The target was the bacterial restriction system protein Mrr-like N-terminal domain-containing protein.

Target sequence, possibly one domain of the protein: MVTKESLKQWIIECLQERNGSARPREVSKYVWDNYEADLKNSGDMLYTWQYDIRWAAQQLRDEGTLRPVNRRKDLPWELA

Starting antibody Fv, with heavy (HC) and light (LC) chains each numbered sequentially: VH: EVQLLESGGDLIQPGGSLRLSCAASGVTLSKYYMSWVRQAPGKGLEWVSIIRDDGTINYADSVKGRFTISRDNSKNTLYLQMHSLRAEDTAVYYCARLTKRLAFDVWGKGTTVTVSS VL: DIVMTQSPSFLSASVGDRVTITCRASQGIYFNLAWYQQKPGKAPKLLIQAASKLQSGVPSRFSGSGSGTEFTLTISSLQPEDFATYYCQQSLILPLTFGQGTKVEIK

The predicted pose of the binder on its target:
């Protein structure tokens, strides 16, 4: 079952694949390319996961796992 | 088959210097994250340093400023240059390959460094 | 730094026993945990990464579970070759840190 913990883990995985840094669109592509089947079996999250993943990224920043976003969107998400 | 073979461990006095080598076969080191991990006698495992495929380097705080990790791609060899050695640096030193998920999936046999007065 | 604490430190067991080793992280690491086996005089061997993903060639009697701060390595039926020291390792952020180890001995 896909959970918010799953989304956080998948963000971390994508960033690890990209030496600690990835743009939000790259994270979304990584998640779809690797976890499409899990998302399709997740009920309503199939329709909300792109919103949920941005919320998950904010949780990771609040927890100190990702670097704070100083300025605008389109900046890479970065592991701390 | 992927093999990592460390060498250069020795008995040395405090304050001394030593260079460890890790020769690789069956794998191109420059395509992977490589690391040194040490284990003091009768103790657990301690991460020492990482060099990533893009050349990015990090060290544990306990060795920062004293140890230097490097890689010679033409010789497919990883190095750990150690200076200002202390008794607490006494350990078996392993060369290891990391996955992108930062797990150690290939290990050498280890080389022993003893720092004793 | 993320401190990893294993329990128990020593475990005495017989062949055929079900063995459970626990690893706790000082902060949440999601699923970023690996388990290693080390026999005396040998290098560690990776058993499990990502909390539950068994490495190729590792017997199916080994399994891992957990997320967040609490993780478990289970050996469903202990074999003679499984007497070793086991380490957990968090794989989330540098510095990479290991638990202190759990030595599994013959009862």
């Amino acid at each position: 079952m896909v959970t918010k913990e799953s989304l956080k883990q998948w963000i971390i995985e994508c960033l690890q694949e990209r030496n600690g840094s990835a743009r939000p669109r790259e994270v979304s592509k990584y998640v779809w390319d690797n976890y499409e089947a899990d998302l399709k079996n997740s009920g309503d999250m199939l329709y909300t996961w792109q919103y949920d993943i941005r919320w998950a990224a904010q949780q990771l920043r609040d927890e100190g796992t990702l670097r704070p976003v100083n300025r605008r969107k389109d900046l890479p998400w970065e592991l701390a | 088959e992927v093999q990592l073979l460390e060498s250069g461990g020795d008995l040395i006095q405090p304050g001394g210097s030593l260079r460890l080598s890790c020769a690789a076969s069956g794998v191109t080191l420059s395509k992977y994250y490589m690391s040194w991990v040490r284990q003091a006698p009768g103790k657990g495992l301690e991460w020492v340093s990482i060099i990533r495929d893009d050349g990015t380097i990090n060290y544990a705080d306990s060795v920062k400023g004293r140890f230097t990790i490097s890689r010679d791609n033409s010789k497919n060899t990883l190095y750990l240059q150690m200076h200002s050695l202390r008794a607490e640096d006494t350990a078996v030193y392993y060369c290891a390959r990391l996955t992108k998920r930062l797990a150690f999936d290939v290990w050498g046999k280890g080389t022993t460094v003893t720092v004793s007065s | 730094d993320i401190v990893m604490t294993q329990s128990p430190s020593f475990l005495s067991a017989s062949v055929g026993d079900r063995v459970t080793i626990t690893c706790r992280a000082s902060q949440g690491i999601y699923f970023n945990l690996a388990w290693y086996q080390q026999k005396p005089g040998k290098a560690p061997k990776l058993l499990i990464q990502a909390a539950s993903k068994l490495q190729s060639g590792v017997p199916s009697r080994f399994s891992g579970s957990g997320s967040g701060t609490e993780f478990t390595l289970t050996i469903s039926s202990l074999q003679p070759e499984d007497f070793a020291t086991y380490y957990c390792q968090q794989s989330l952020i540098l510095p990479l840190t290991f638990g202190q180890g759990t030595k599994v001995e013959i009862k």

Nothing was measured in a laboratory: every structure and every effect on binding was a computed prediction.

## Mutant 1: LC Asn32Trp

For LC Asn32Trp, predicted binding weakened relative to the starting design, which remained the incumbent, or best design so far. The asparagine, in CDR-L1, had formed a hydrogen bond with target Gln9. With tryptophan there, the antibody could not be placed reliably on the target. A large indole probably fitted poorly where a small amide had met a helical glutamine.

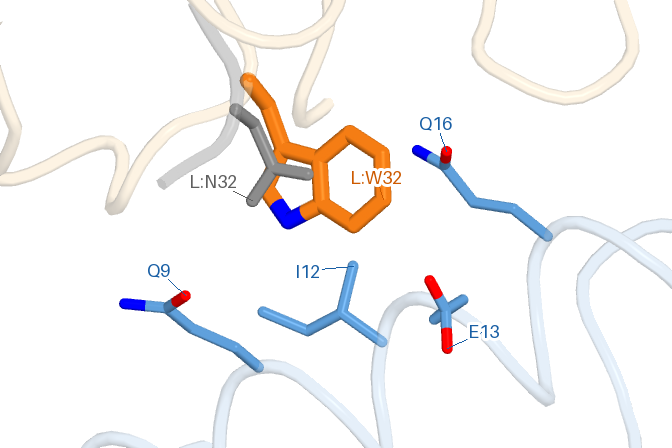
LC Asn32Trp is shown with the old side chain in gray, the new one in orange, and target Gln9, Ile12, Glu13 and Gln16 in blue. Dashes in these pictures mark polar contacts in a single prediction; a bond that most other predictions lack is treated as absent in the text.

## Mutant 2: HC Arg101Phe

HC Arg101Phe seemed to hurt predicted binding and was set aside. This CDR-H3 arginine had rested against target Glu13 and Glu17, forming a salt bridge with the latter and a hydrogen bond with target Tyr30. The mutant gave no dependable complex. Phenylalanine offered neither positive charge nor a side-chain hydrogen bond donor, which likely made it a poor partner for this acidic helix face.

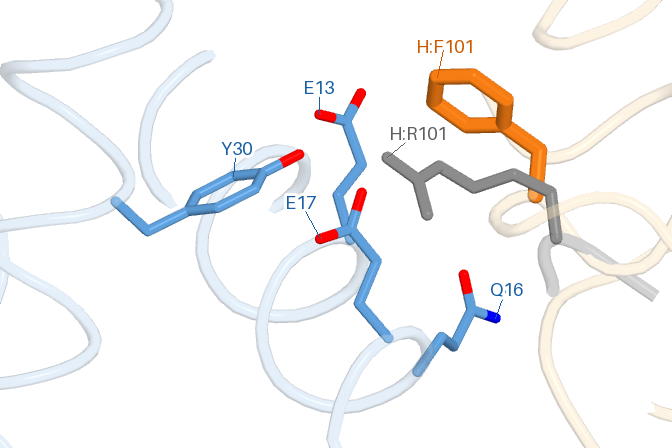
HC Arg101Phe is shown with target Glu13, Gln16, Glu17 and Tyr30.

## Mutant 3: LC Ser91Val

Against the incumbent, LC Ser91Val was predicted to leave binding about the same, and it was not kept. This CDR-L3 residue bonded to target Gln16 through its own backbone, so valine could preserve the hydrogen bond. Elsewhere, HC Leu102 came to lie against target Gln16, while HC Lys100 lost its hydrogen bond to the backbone of target Glu17.

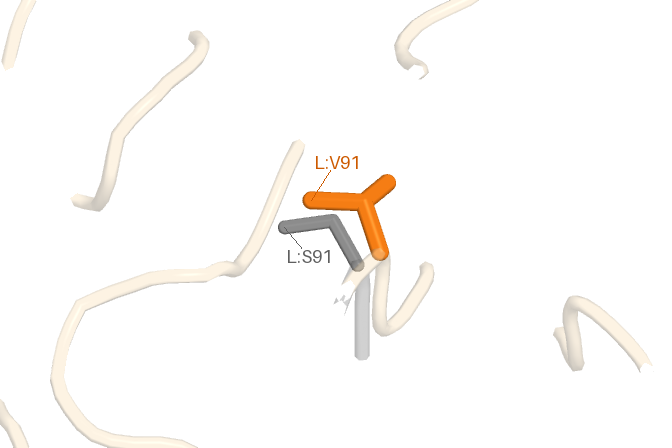
LC Ser91Val is shown with no target residue near enough to draw.

## Mutant 4: HC Arg52Thr

The computed call on HC Arg52Thr was weakened binding, so the incumbent stood. The arginine, in CDR-H2, had only grazed target Asn19, yet its replacement left the antibody's position uncertain. So slight a contact did not explain the result, although the arginine may have helped organize neighboring side chains.

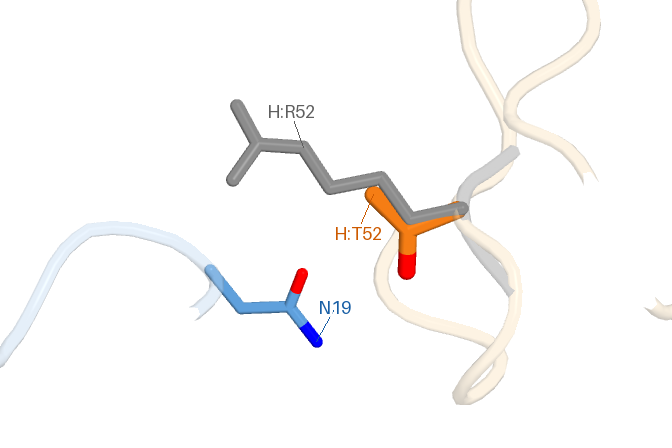
HC Arg52Thr is overlaid on the earlier design's pose beside target Asn19.

## Mutant 5: HC Tyr33Gln

HC Tyr33Gln seemed neutral for predicted binding and was not adopted. The CDR-H1 tyrosine had hydrogen-bonded to target Asn19, which glutamine scarcely reached, and HC Arg52 now settled against that residue. Hydrogen bonds also disappeared between HC Lys100 and the target Glu17 backbone, HC Arg101 and target Tyr30, and the LC Phe31 backbone and target Gln9. These bonds were apparently dispensable, or their loss was offset.

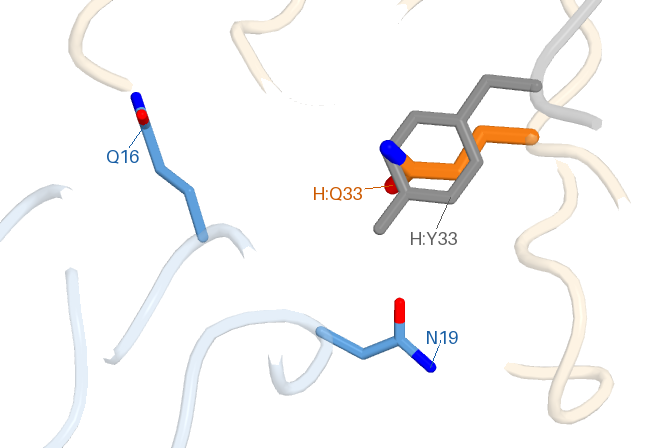
HC Tyr33Gln is shown with target Gln16 and Asn19.

## Mutant 6: HC Lys100Gln

HC Lys100Gln was predicted to make a poorer binder than the incumbent and was dropped. The CDR-H3 lysine had lain against target Glu17 and hydrogen-bonded to its backbone; glutamine yielded no trustworthy arrangement. Mutants 3 and 5 had lost that bond without an evident penalty, so the more plausible loss here was the long, positively charged side chain beside a glutamate.

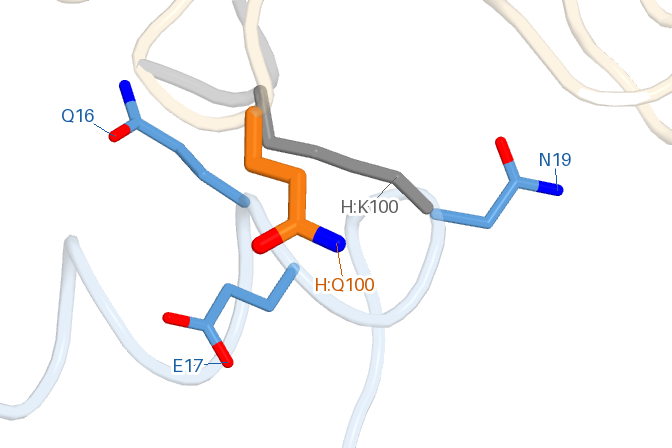
HC Lys100Gln is shown with target Gln16, Glu17 and Asn19.

## Mutant 7: LC Ile29Asp

With LC Ile29Asp, modelled binding weakened, and the incumbent stayed. The CDR-L1 isoleucine had made only marginal contact with target Gln9, too little to explain why the mutant lacked a well-defined complex. Hydrophobic residues at this position often anchor the loop, so a carboxylate may have disturbed the placement of its neighbors.

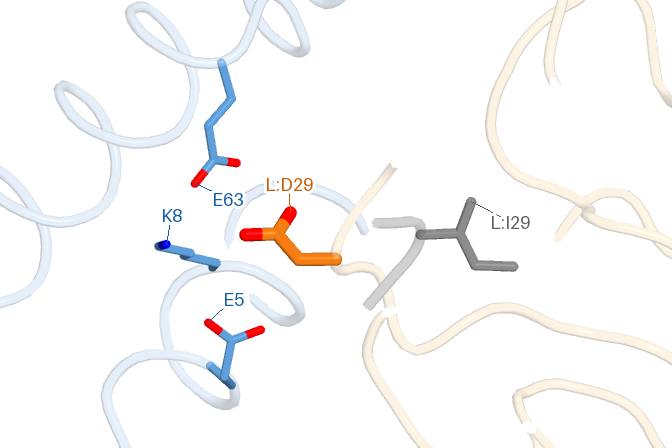
LC Ile29Asp is overlaid on the earlier design's pose with target Glu5, Lys8 and Glu63.

## Mutant 8: HC Asp54Ser

In the prediction, HC Asp54Ser appeared to hurt binding, and it was discarded. The CDR-H2 aspartate had hydrogen-bonded to Asn19, in a loop of the target. With serine, no reliable binding geometry emerged. The substitution changed charge, size and possibly loop flexibility together, so the outcome could not be assigned to that hydrogen bond.

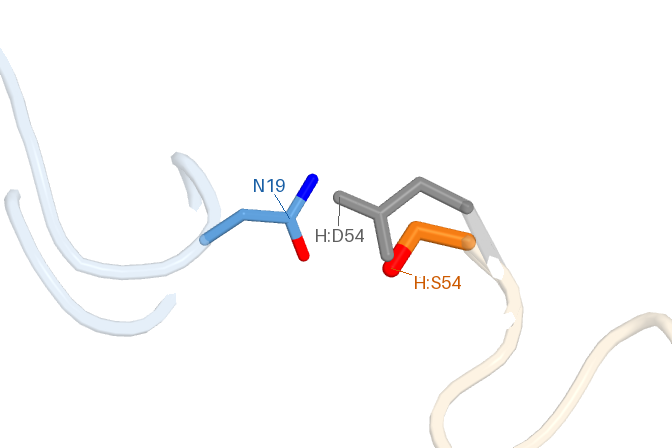
HC Asp54Ser is shown beside target Asn19.

## Mutant 9: HC Arg101Leu

Against the incumbent, HC Arg101Leu was predicted to give a poorer binder and was not retained. Arginine's contacts with target Glu13, Glu17 and Tyr30 gave way to an uncertain interface. An aliphatic side chain had now fared like the aromatic one, which suggested that hydrophobic bulk could not replace charge pairing at these glutamates.

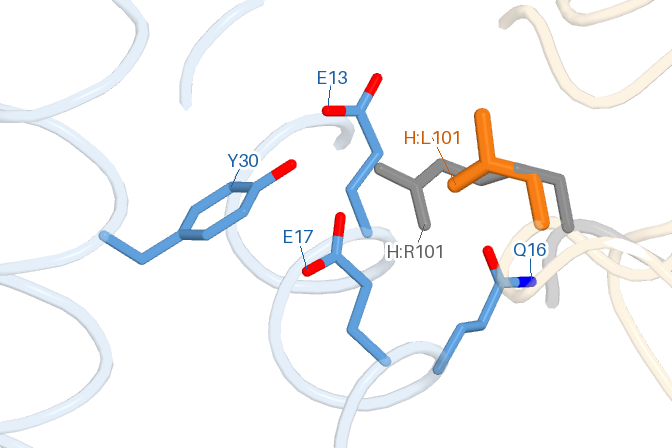
HC Arg101Leu is shown with target Glu13, Gln16, Glu17 and Tyr30.

## Mutant 10: LC Leu92Tyr

The call for LC Leu92Tyr was weaker predicted binding, leaving the incumbent in place. The CDR-L3 leucine had nestled against target Ile12 and Thr65, whereas the tyrosine mutant could not be positioned with confidence. A longer, rigid ring with a polar tip perhaps suited this surface less well than a compact aliphatic group.

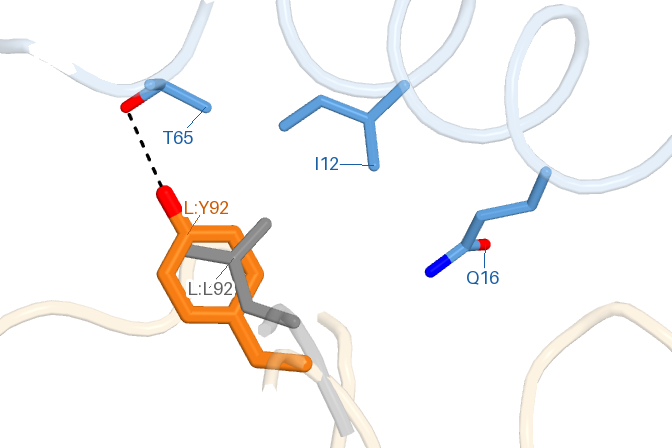
LC Leu92Tyr is shown with target Ile12, Gln16 and Thr65.

## Mutant 11: HC Tyr33Asp

HC Tyr33Asp looked neutral for computed binding and was not carried forward. Like glutamine, aspartate only brushed target Asn19, where tyrosine had made a hydrogen bond. HC Lys100 again lost its bond to the target Glu17 backbone. Tolerance of both smaller polar residues implied that neither the ring nor its hydrogen bond was essential.

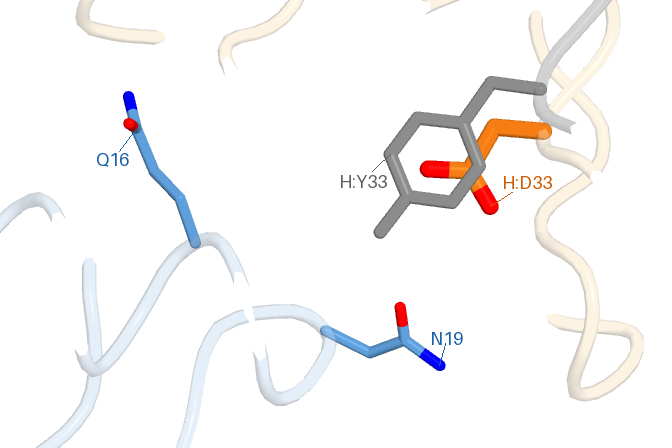
HC Tyr33Asp is shown with target Gln16 and Asn19.

## Mutant 12: LC Tyr30Trp

LC Tyr30Trp was predicted to bind less well than the incumbent and was rejected. The CDR-L1 tyrosine had fitted against target Lys8, Ile12 and Leu60 while hydrogen-bonding to target Glu63. Tryptophan produced no convincing complex. Aromatic character alone seemed insufficient: the site probably favored a ring of tyrosine's size, with a hydroxyl able to reach the polar edge of the patch.

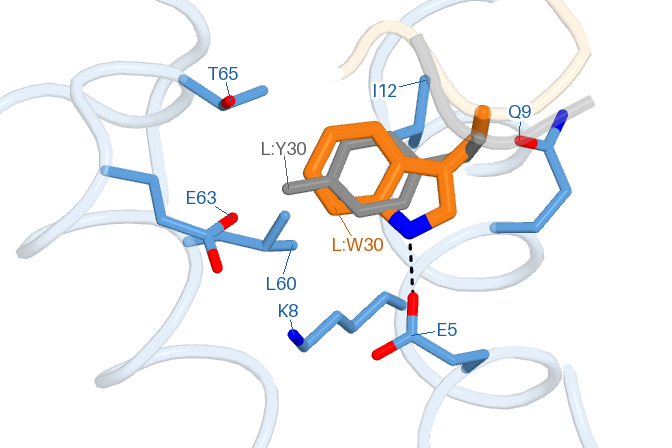
LC Tyr30Trp is shown among target residues including Lys8, Ile12, Leu60, Glu63 and Thr65.

## Mutant 13: HC Asp54Leu

For HC Asp54Leu, predicted binding was essentially unchanged, and the incumbent remained. Leucine gave up the hydrogen bond to target Asn19 and kept only a glancing contact. HC Arg52 packed against that asparagine, and HC Lys100 lost its bond to the target Glu17 backbone. Aspartate's charge and hydrogen bond therefore appeared optional. The added packing may have compensated, but the contacts did not settle why leucine was tolerated when serine was not.

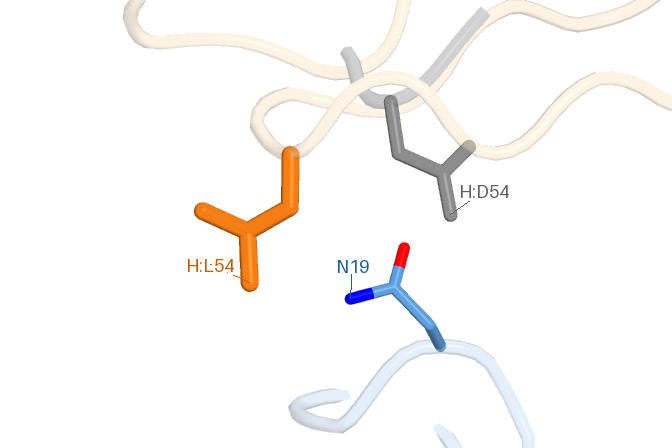
HC Asp54Leu is shown beside target Asn19.

## Mutant 14: HC Lys100Tyr

HC Lys100Tyr seemed to harm modelled binding and was left behind. Lysine's packing and hydrogen bonding at target Glu17 were replaced by an interface too uncertain to read. Neither a neutral amide nor an aromatic ring had substituted for it, strengthening the inference that a flexible cation suited this position.

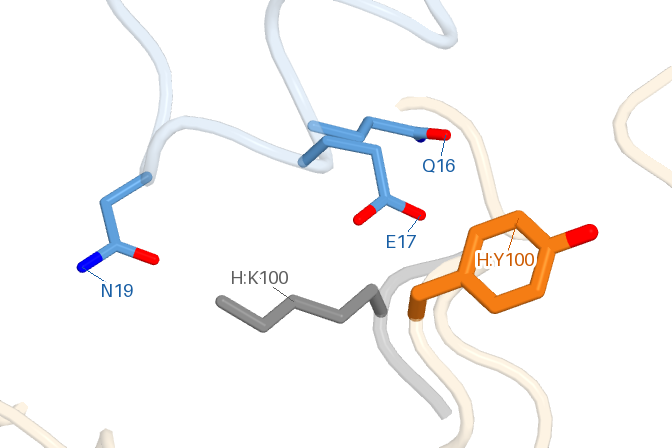
HC Lys100Tyr is overlaid on the earlier design's pose with target Gln16, Glu17 and Asn19.

## Mutant 15: LC Ser91Thr

Against the incumbent, LC Ser91Thr was predicted to make a far better binder, and this mutant became the new incumbent. The backbone hydrogen bond to target Gln16 persisted, and the contact changes lay elsewhere. LC Tyr30 gained packing and a hydrogen bond with target Thr65, LC Leu92 stopped packing against that residue, and HC Asp53 and Asp54 lost their hydrogen bonds to target Asn19.

Threonine combined serine's hydroxyl with a branched shape like valine's. Since valine had been neutral, both features together may have adjusted how the light-chain loops sat on the target. The residue's own contact did not explain so large a gain.

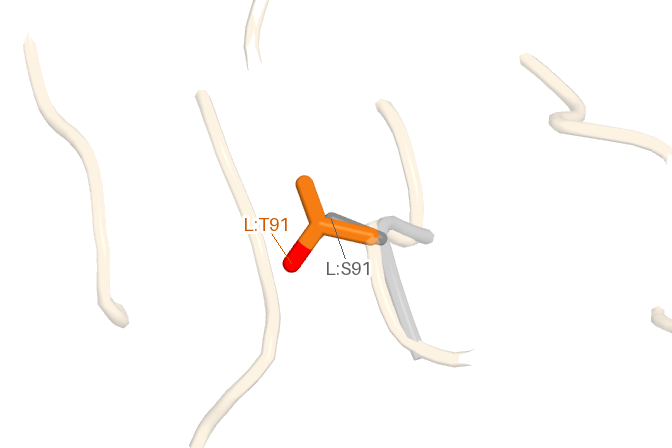
LC Ser91Thr is shown with no target residue close enough to include.

## Mutant 16: HC Thr56Arg

With HC Thr56Arg, predicted binding improved over the incumbent, and the substitution was kept alongside LC Ser91Thr. The CDR-H2 threonine had made no consistent target contact, whereas arginine hydrogen-bonded to the backbone of target Asn19. Its length and hydrogen bond donors probably let it reach a loop carbonyl that threonine could not.

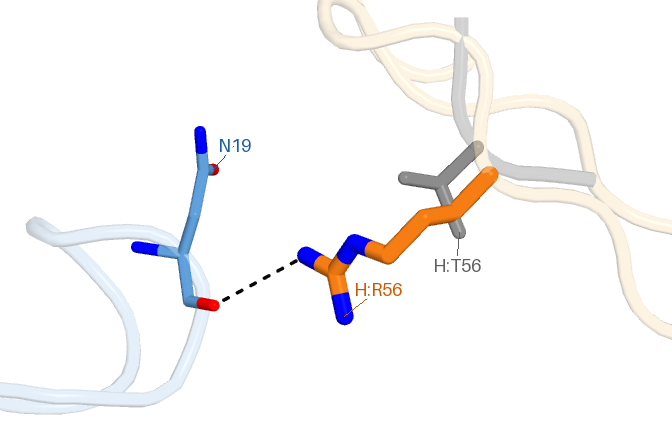
HC Thr56Arg is shown beside target Asn19.

## Mutant 17: LC Ile93Arg

LC Ile93Arg seemed to help predicted binding and joined LC Ser91Thr and HC Thr56Arg in the incumbent. The CDR-L3 isoleucine had no lasting contact with the target, and arginine only skimmed target Gly64 and Thr65. A polar, flexible side chain may have suited the edge of this loop, but such faint contacts left the gain largely unexplained.

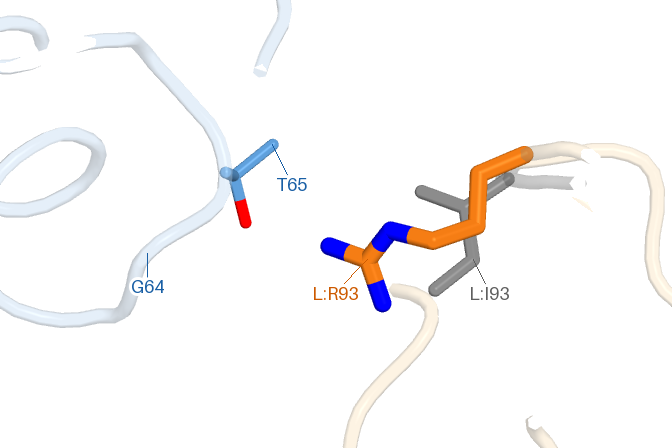
LC Ile93Arg is shown with target Gly64 and Thr65.

## Mutant 18: HC Lys31Asp

Against the incumbent, HC Lys31Asp was predicted to leave binding much as it was, and it was not taken up. Neither residue at this CDR-H1 position engaged the target consistently. Even a charge reversal was tolerated, suggesting that the value of a positive charge depended on where it sat.

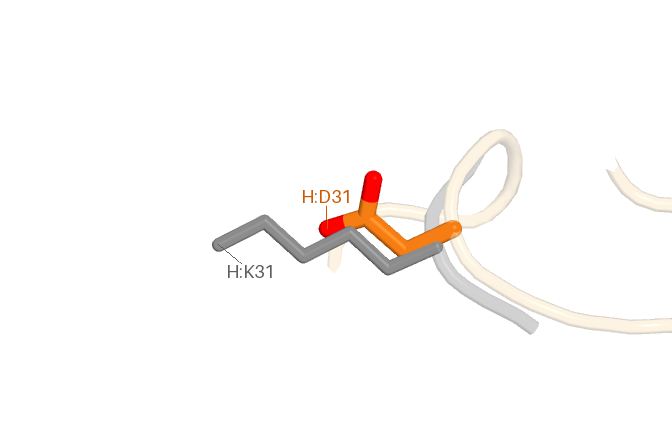
HC Lys31Asp is shown with no target residue near enough to appear.

## The resulting design

The best design was mutant 17, carrying LC Ser91Thr, HC Thr56Arg and LC Ile93Arg. It was predicted to bind far better than the starting antibody, with a confidently modelled interface.

Its sequence was: VH: EVQLLESGGDLIQPGGSLRLSCAASGVTLSKYYMSWVRQAPGKGLEWVSIIRDDGRINYADSVKGRFTISRDNSKNTLYLQMHSLRAEDTAVYYCARLTKRLAFDVWGKGTTVTVSS VL: DIVMTQSPSFLSASVGDRVTITCRASQGIYFNLAWYQQKPGKAPKLLIQAASKLQSGVPSRFSGSGSGTEFTLTISSLQPEDFATYYCQQTLRLPLTFGQGTKVEIK

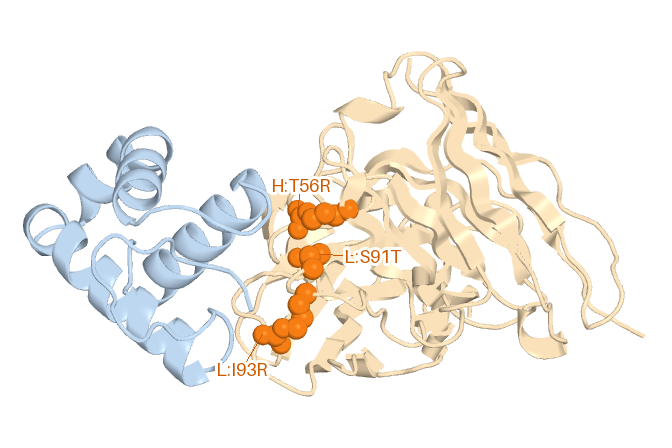
The whole final complex is shown with the target in pale blue, the binder in pale orange, and side chains that differ from the start as orange spheres.

## What the predictions favored

At the target's acidic helix face, the predictions favored long, positive side chains in CDR-H3. In the final complex, HC Arg101 formed salt bridges with target Glu13 and Glu17 and a hydrogen bond with target Tyr30. HC Lys100 lay against target Glu17, bonding to its backbone and to target Asn19.

On the light chain, they favored closely matched shapes. LC Tyr30 covered target Lys8, Ile12, Leu60 and Thr65 and hydrogen-bonded to target Glu63 and Thr65. The small amide of LC Asn32 met target Gln9, and the aliphatic LC Leu92 met target Ile12. LC Phe31 lay against target Glu5 and Gln9 but was never varied. Threonine was strongly preferred over serine or valine at LC position 91, and arginine was preferred over isoleucine at LC position 93.

Around target Asn19, the predictions favored a long donor, HC Arg56, reaching the backbone. HC Tyr33 and Asp54 both hydrogen-bonded to that asparagine in the final complex, though each had tolerated some replacement in the starting design.

The changes to avoid, by these predictions, were uncharged replacements for HC Lys100 or Arg101, bulkier aromatics at LC positions 30, 32 and 92, and serine at HC position 54. Aspartate at LC position 29 and threonine at HC position 52 were also disfavored, even though the original residues had hardly met the target.